The target is a toxin from Gammaproteobacteria: MSLFLISRAARGDLKNIAAYTQKTWGTEQRRSYIKELDRTFLFLAENPMSGTPCDYIISGLKKHRHESHTIFYENKDNSIFIVRVLHKSMDTESQLEKP

The starting nanobody, numbered sequentially, is: DVQLVESGGGLVQAGGSLRLSCAASGFTFDTYYMYWGRQAPGKGREWVSGIYFLSDFTAYASSVKGRFTISRDNAKNTLYLQMNNLKPEDTALYYCARAVSSDTTPEVYWGQGTQVTVSS

In silico complex, binder last:
Amino acid sequence: MSLFLISRAARGDLKNIAAYTQKTWGTEQRRSYIKELDRTFLFLAENPMSGTPCDYIISGLKKHRHESHTIFYENKDNSIFIVRVLHKSMDTESQLEKP
Amino acid sequence: DVQLVESGGGLVQAGGSLRLSCAASGFTFDTYYMYWGRQAPGKGREWVSGIYFLSDFTAYASSVKGRFTISRDNAKNTLYLQMNNLKPEDTALYYCARAVSSDTTPEVYWGQGTQVTVSS
């Protein structure tokens, strides 16, 4: 089974999404939305070539849309590495160029 | 300091059950993805199961799905693996893990492991 690993920045993104979702729609909606994101992470880990290439930002980077968010990830050996989970309205280059 | 200490392993007959525990310290336990992995004699380490608190999400390797259940108790900073209907091929050293990432290279903190031996 291929699993996914989460960057420090992506962990922060998930916490922010969870806080916003819970404040806006409540605990059950937060759990459901984050669970669907986790399912998508697992899908990408099992199908790492399914994302859209973003090499013009970072070589080897791929993206995948999930509802209002875009998942940015890299394929690393026997796993995927979730780099960021950004709202579709965010400036992608600004958010991804930080080391 | 980050520490992960596994316990609950032992010798059991095929078809039996064990419950593994992982005591975690030195970090904010309930904000990380947590995993169980295992290593059979002469083989590489493999992922067994994962859990994430914020979503109630759990994931399992196909070889253990339906037999193993991952859970956590955030008040005790403890991760669990309930193993039912054990088979000889489940014999391995079992580790809990917390993924730690840098900006460029993912890293995993592993515990010392607890041995599970399943006899025919």
């Amino acid at each position: 089974m291929s699993l996914f690993l989460i960057s420090r920045a992506a962990r922060g993104d998930l916490k922010n999404i969870a806080a916003y979702t819970q404040k806006t729609w409540g605990t059950e909606q937060r759990r459901s939305y984050i669970k669907e994101l986790d399912r998508t992470f697992l899908f990408l880990a099992e199908n790492p070539m399914s994302g859209t290439p973003c090499d013009y930002i970072i070589s080897g980077l791929k993206k995948h849309r999930h509802e209002s968010h875009t998942i940015f990830y890299e394929n690393k050996d026997n796993s995927i590495f979730i780099v960021r989970v950004l709202h579709k309205s965010m400036d992608t280059e600004s958010q991804l160029e930080k080391p | 300091d980050v520490q992960l200490v596994e316990s609950g392993g032992g010798l059991v007959q095929a078809g039996g059950s064990l419950r593994l525990s992982c005591a975690a310290s030195g970090f904010t336990f309930d904000t990380y993805y947590m995993y169980w992995g295992r290593q059979a004699p002469g083989k590489g380490r493999e992922w067994v199961s994962g859990i994430y608190f914020l979503s109630d999400f759990t994931a399992y390797a196909s070889s253990v799905k339906g037999r193993f259940t991952i859970s956590r108790d955030n008040a005790k900073n403890t991760l669990y693996l309930q193993m039912n209907n054990l088979k000889p091929e489940d014999t391995a050293l079992y580790y809990c893990a917390r993924a730690v990432s840098s900006d460029t290279t993912p890293e995993v903190y592993w515990g010392q492991g607890t041995q599970v031996t399943v006899s025919s």

All structures and outcomes here come from computation, not from laboratory measurement.

What do the nanobody edits T31Q, S55E and D103V do together?

Result: They are predicted to impair binding, so the start remains the parent. In it, T31 hydrogen-bonds to target R11 and S55 to target D38, while D103 grazes target F81. The mutant cannot be placed reliably, but glutamate beside acidic D38 is a plausible liability.

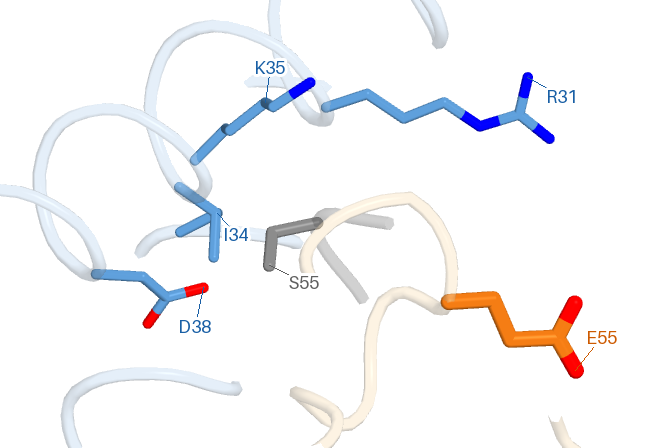
S55E, overlaid on the parent's pose near target I34, K35 and D38, with the old side chain gray, the new orange and target residues blue. Throughout, dashed lines are the polar contacts of just the one model drawn; the text follows the consensus of the predictions, so the two can differ.

How does S102K in CDR3 fare?

Result: It is predicted to impair binding. S102 lightly touches target R8 and F81. Lysine might repel that arginine, though the mutant's placement is uncertain.

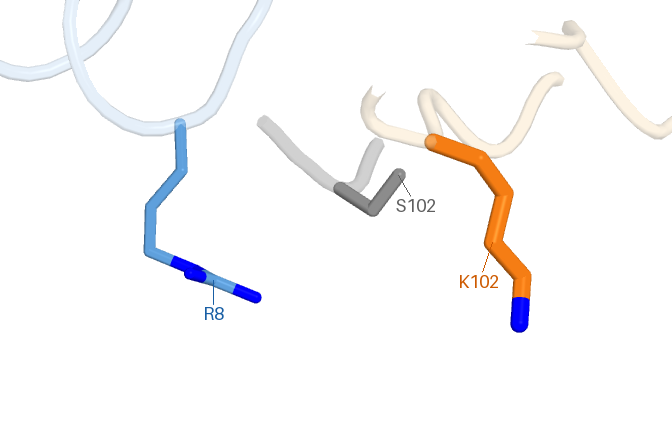
S102K beside target R8.

What about T31E with F57Y?

Result: The pair is predicted to impair binding. In the parent, T31 bonds to target R11, and F57 rests against target D38, R39 and L42. With no dependable mutant structure, neither edit can be singled out.

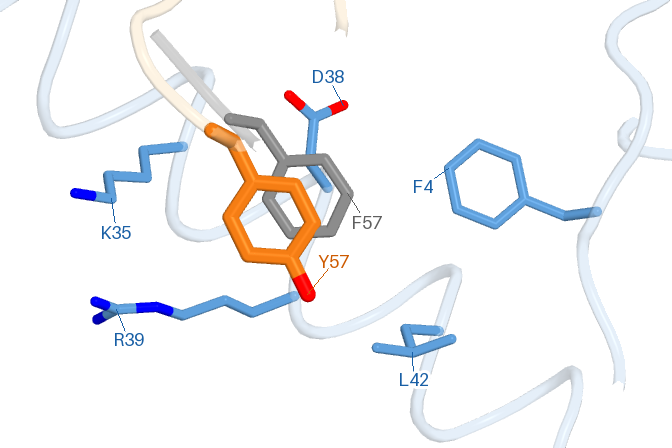
F57Y, overlaid on the parent's pose near target D38, R39 and L42.

What does T31D in CDR1 do alone?

Result: It is predicted to improve binding, and this mutant becomes the parent. D31 keeps the backbone hydrogen bond to target R11 and trades the side-chain one for a salt bridge with target K15. A short acid appears to suit this basic helix.

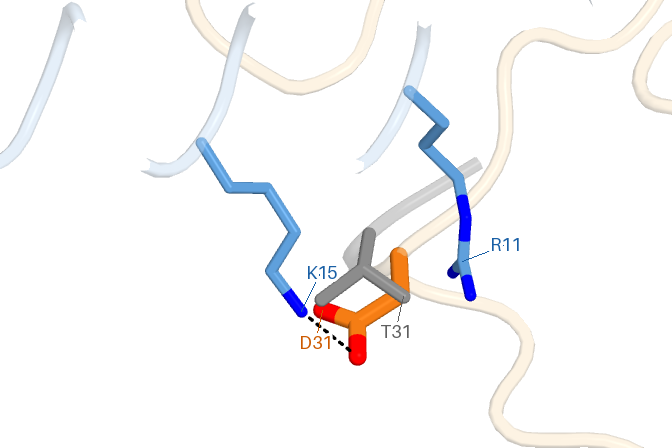
T31D with target R11 and K15.

How do Y35L and S101F fare together?

Result: They are predicted to impair binding severely, leaving no trustworthy pose. Y35 lies against target L3 and hydrogen-bonds to the backbone of target F4, which leucine's side chain cannot do. S101 makes only glancing contacts in this parent.

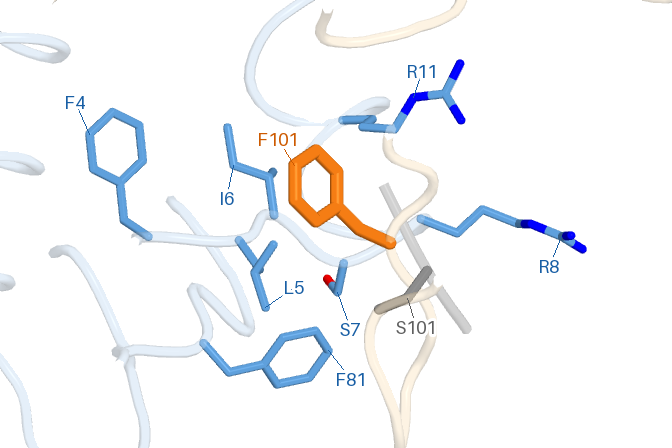
S101F near target I6, S7, R8 and F81.

What follows from Y52M, A59I and S102N?

Result: The trio is predicted to improve binding and is carried forward. In CDR2, M52 keeps tyrosine's contact with target D38 and adds target F4, while I59, like alanine, meets target L42. N102 only brushes the target, as serine does. Better hydrophobic packing may explain the gain, but no edit is isolated.

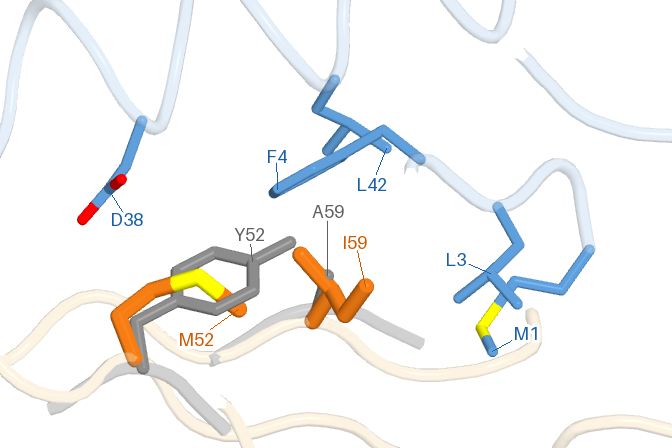
Y52M and A59I near target F4, D38 and L42.

What happens with F57L and S101F?

Result: Predicted binding is essentially unchanged, and the parent stays. L57 retains phenylalanine's partners. F101 keeps target F81 and adds target L5 and S7, plus backbone hydrogen bonds, for no net benefit. Its tolerance here suggests that Y35L drives the earlier severe loss.

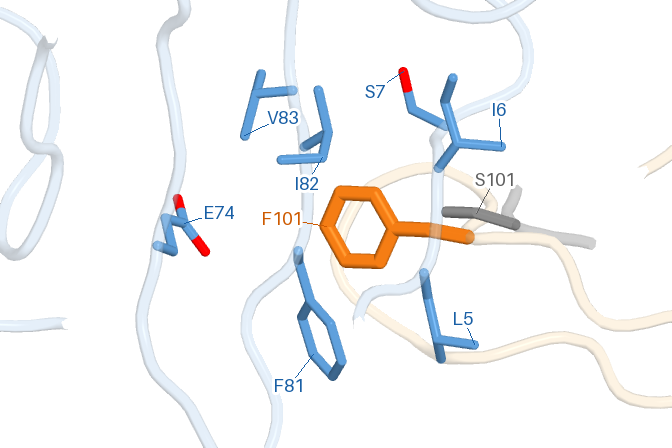
S101F near target L5, S7 and F81.

How does D56L combine with D103K?

Result: This mutant is predicted to impair binding. L56 gives up a salt bridge with target K35 and finds no lasting partner. K103 replaces a marginal contact with hydrogen bonds to the backbone of target L96, E97 and K98, apparently too little compensation.

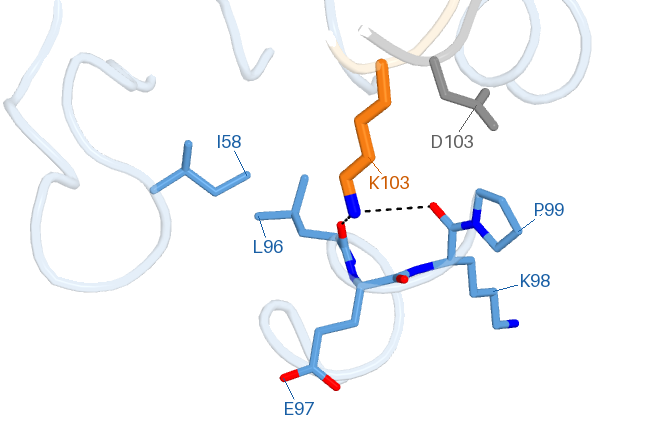
D103K near target L96, E97 and K98.

What is the effect of I59T?

Result: The edit is predicted to impair binding. Both side chains touch target L42, so the contacts alone do not explain it. Smaller, polar threonine probably covers this hydrophobic spot less well.

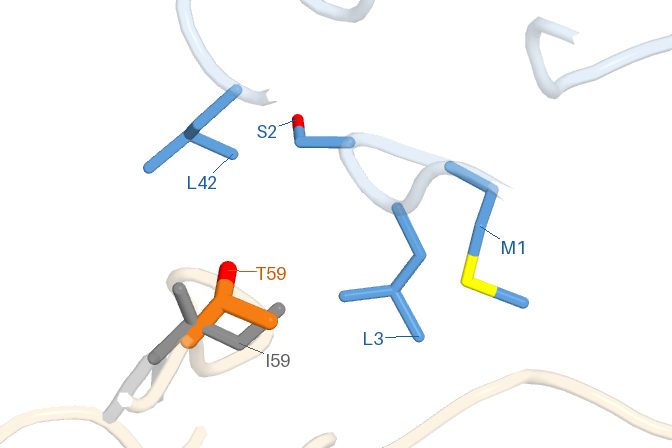
I59T near target M1, L3 and L42.

What do M52F, D103K and T104V yield?

Result: Together they are predicted to impair binding. F52 adds target L42 to methionine's contacts, but binder F57 loses target D38, perhaps through crowding. K103 leans more on target P99, and position 104 remains unengaged.

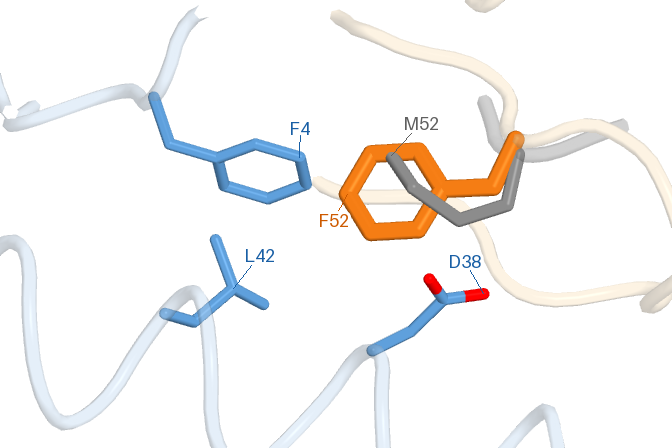
M52F with target F4, D38 and L42.

How about Y35L with M52K?

Result: The combination is predicted to impair binding greatly, and no reliable complex emerges. Leucine again removes the hydroxyl that bonds to the backbone of target F4. Lysine could pair with target D38, but brings charge to where methionine meets the nonpolar F4.

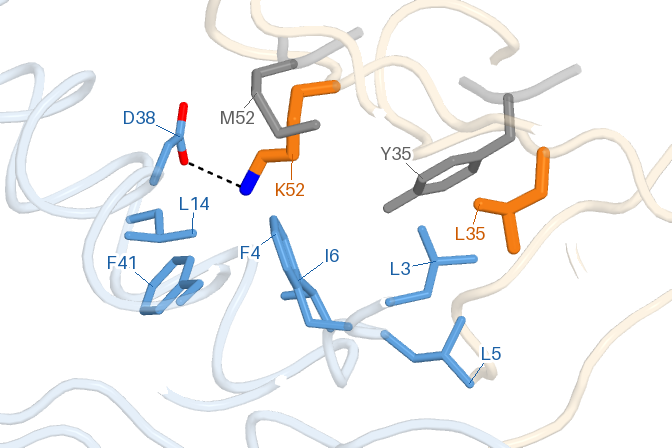
M52K and Y35L near target L3, F4 and D38.

What comes of D31P, L54Y and F57L?

Result: These edits are predicted to impair binding. P31 touches target R11 but forfeits the salt bridge with target K15. Y54 loses target L14 and the backbone hydrogen bond to target R30, while L57 loses target K35 and L42. Any of these losses could contribute.

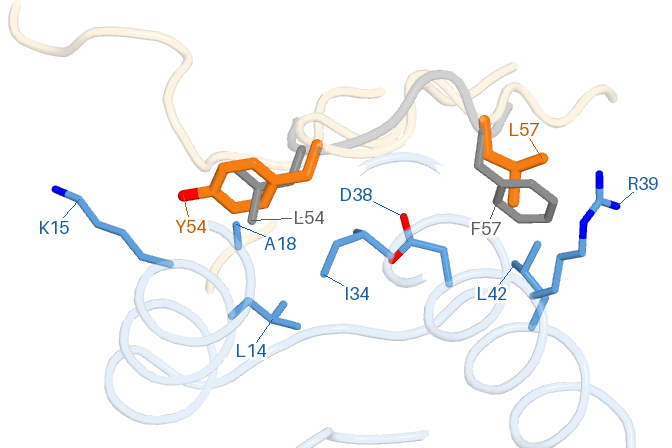
L54Y and F57L near target K15, A18, I34, D38 and R39.

And if L54Y is paired with S55D?

Result: This too is predicted to impair binding. Y54 keeps only target A18 and I34 among leucine's partners. D55 loses serine's packing and its hydrogen bond to target D38. As with S55E, repulsion between acids is plausible, though neither edit is tested alone.

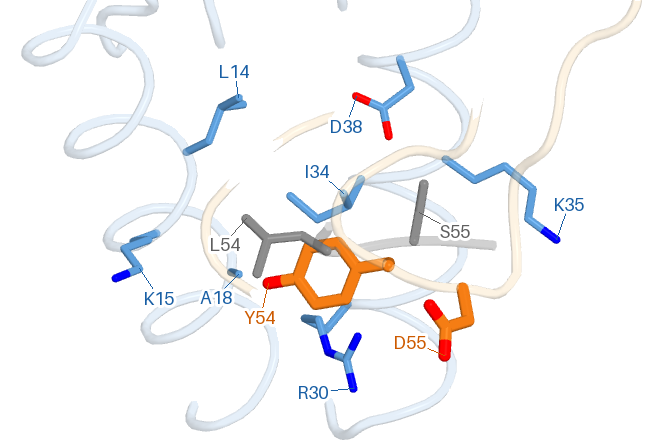
L54Y and S55D near target A18, I34 and D38.

What do S101D and N102S do in CDR3?

Result: They are predicted to improve binding greatly, making this mutant the parent. Where S101 touches target F81, D101 lies against target R8 and forms a salt bridge with target R11. The restored S102 exchanges a faint contact for a backbone hydrogen bond with R8. Charge complementarity probably helps, though the two edits are not separated.

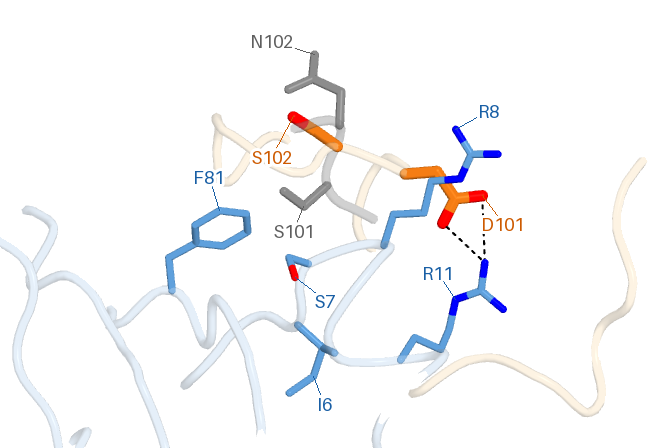
S101D and N102S near target R8, R11 and F81.

How do D31E and A99I compare with this parent?

Result: The pair is predicted to impair binding. E31 bridges to target R11 as well as K15, and I99 settles against target L5 and I6, which alanine scarcely reaches. These added contacts do not explain the decline.

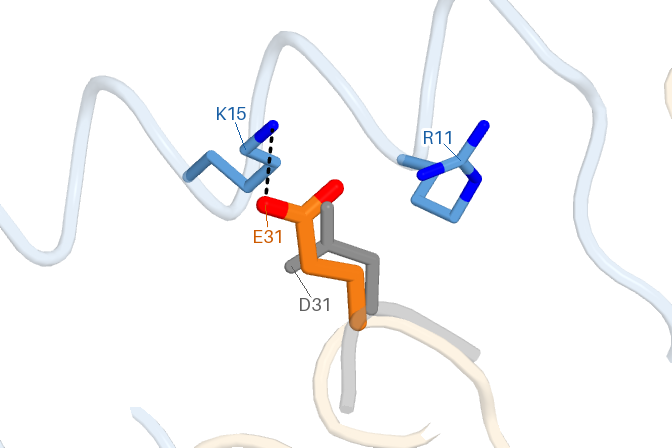
D31E with target R11 and K15.

What happens with Y33F and D103M?

Result: They are predicted to impair binding sharply, and the mutant's pose is unresolved. Y33 nestles among target F4, I6 and L14 and hydrogen-bonds to target D38, while D103 bonds to the backbone of target A9. Both edits remove polar groups, so either may be responsible.

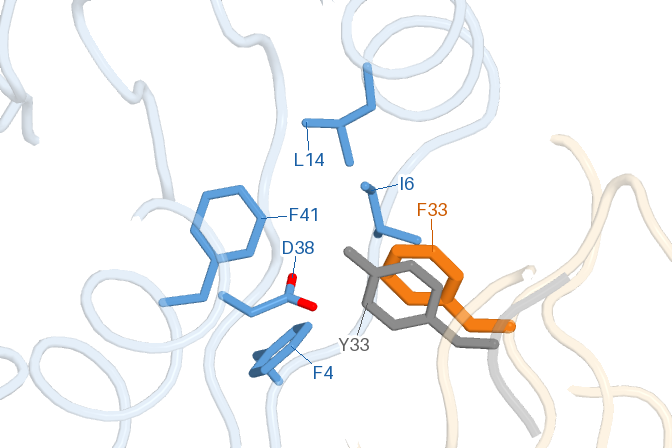
Y33F near target F4, I6, L14 and D38.

The best design carries T31D, Y52M, A59I and S101D, and is predicted to bind far better than the start, with a confidently modelled interface: DVQLVESGGGLVQAGGSLRLSCAASGFTFDDYYMYWGRQAPGKGREWVSGIMFLSDFTIYASSVKGRFTISRDNAKNTLYLQMNNLKPEDTALYYCARAVDSDTTPEVYWGQGTQVTVSS

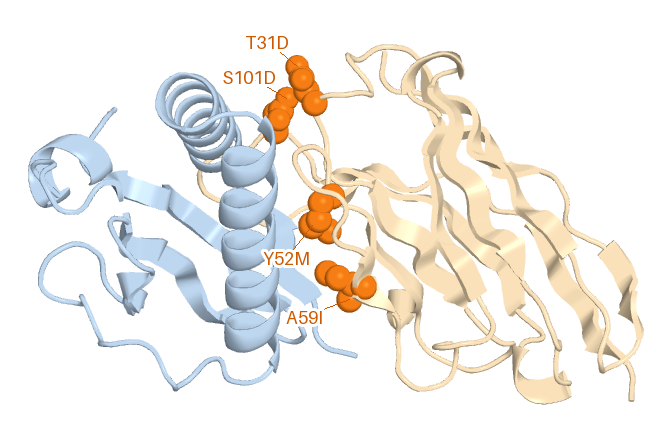
The final complex, with the target pale blue, the binder pale orange and side chains differing from the start as orange spheres.

For this target, the predictions favor a binder with aspartates at 31, 56 and 101, facing target K15, K35 and R11. They favor tyrosines at 33 and 35, which combine packing with hydrogen bonds, and small serines at 55 and 102. Hydrophobic M52, F57 and I59 cover the surface around target F4 and L42, while L54 fits against target L14 and A18.

They disfavor threonine at binder position 59 and lysine at 102. On the less direct evidence of combined edits, they also argue against replacing either tyrosine, putting aromatic rings at 52 or 54, or placing an acid at 55 beside target D38.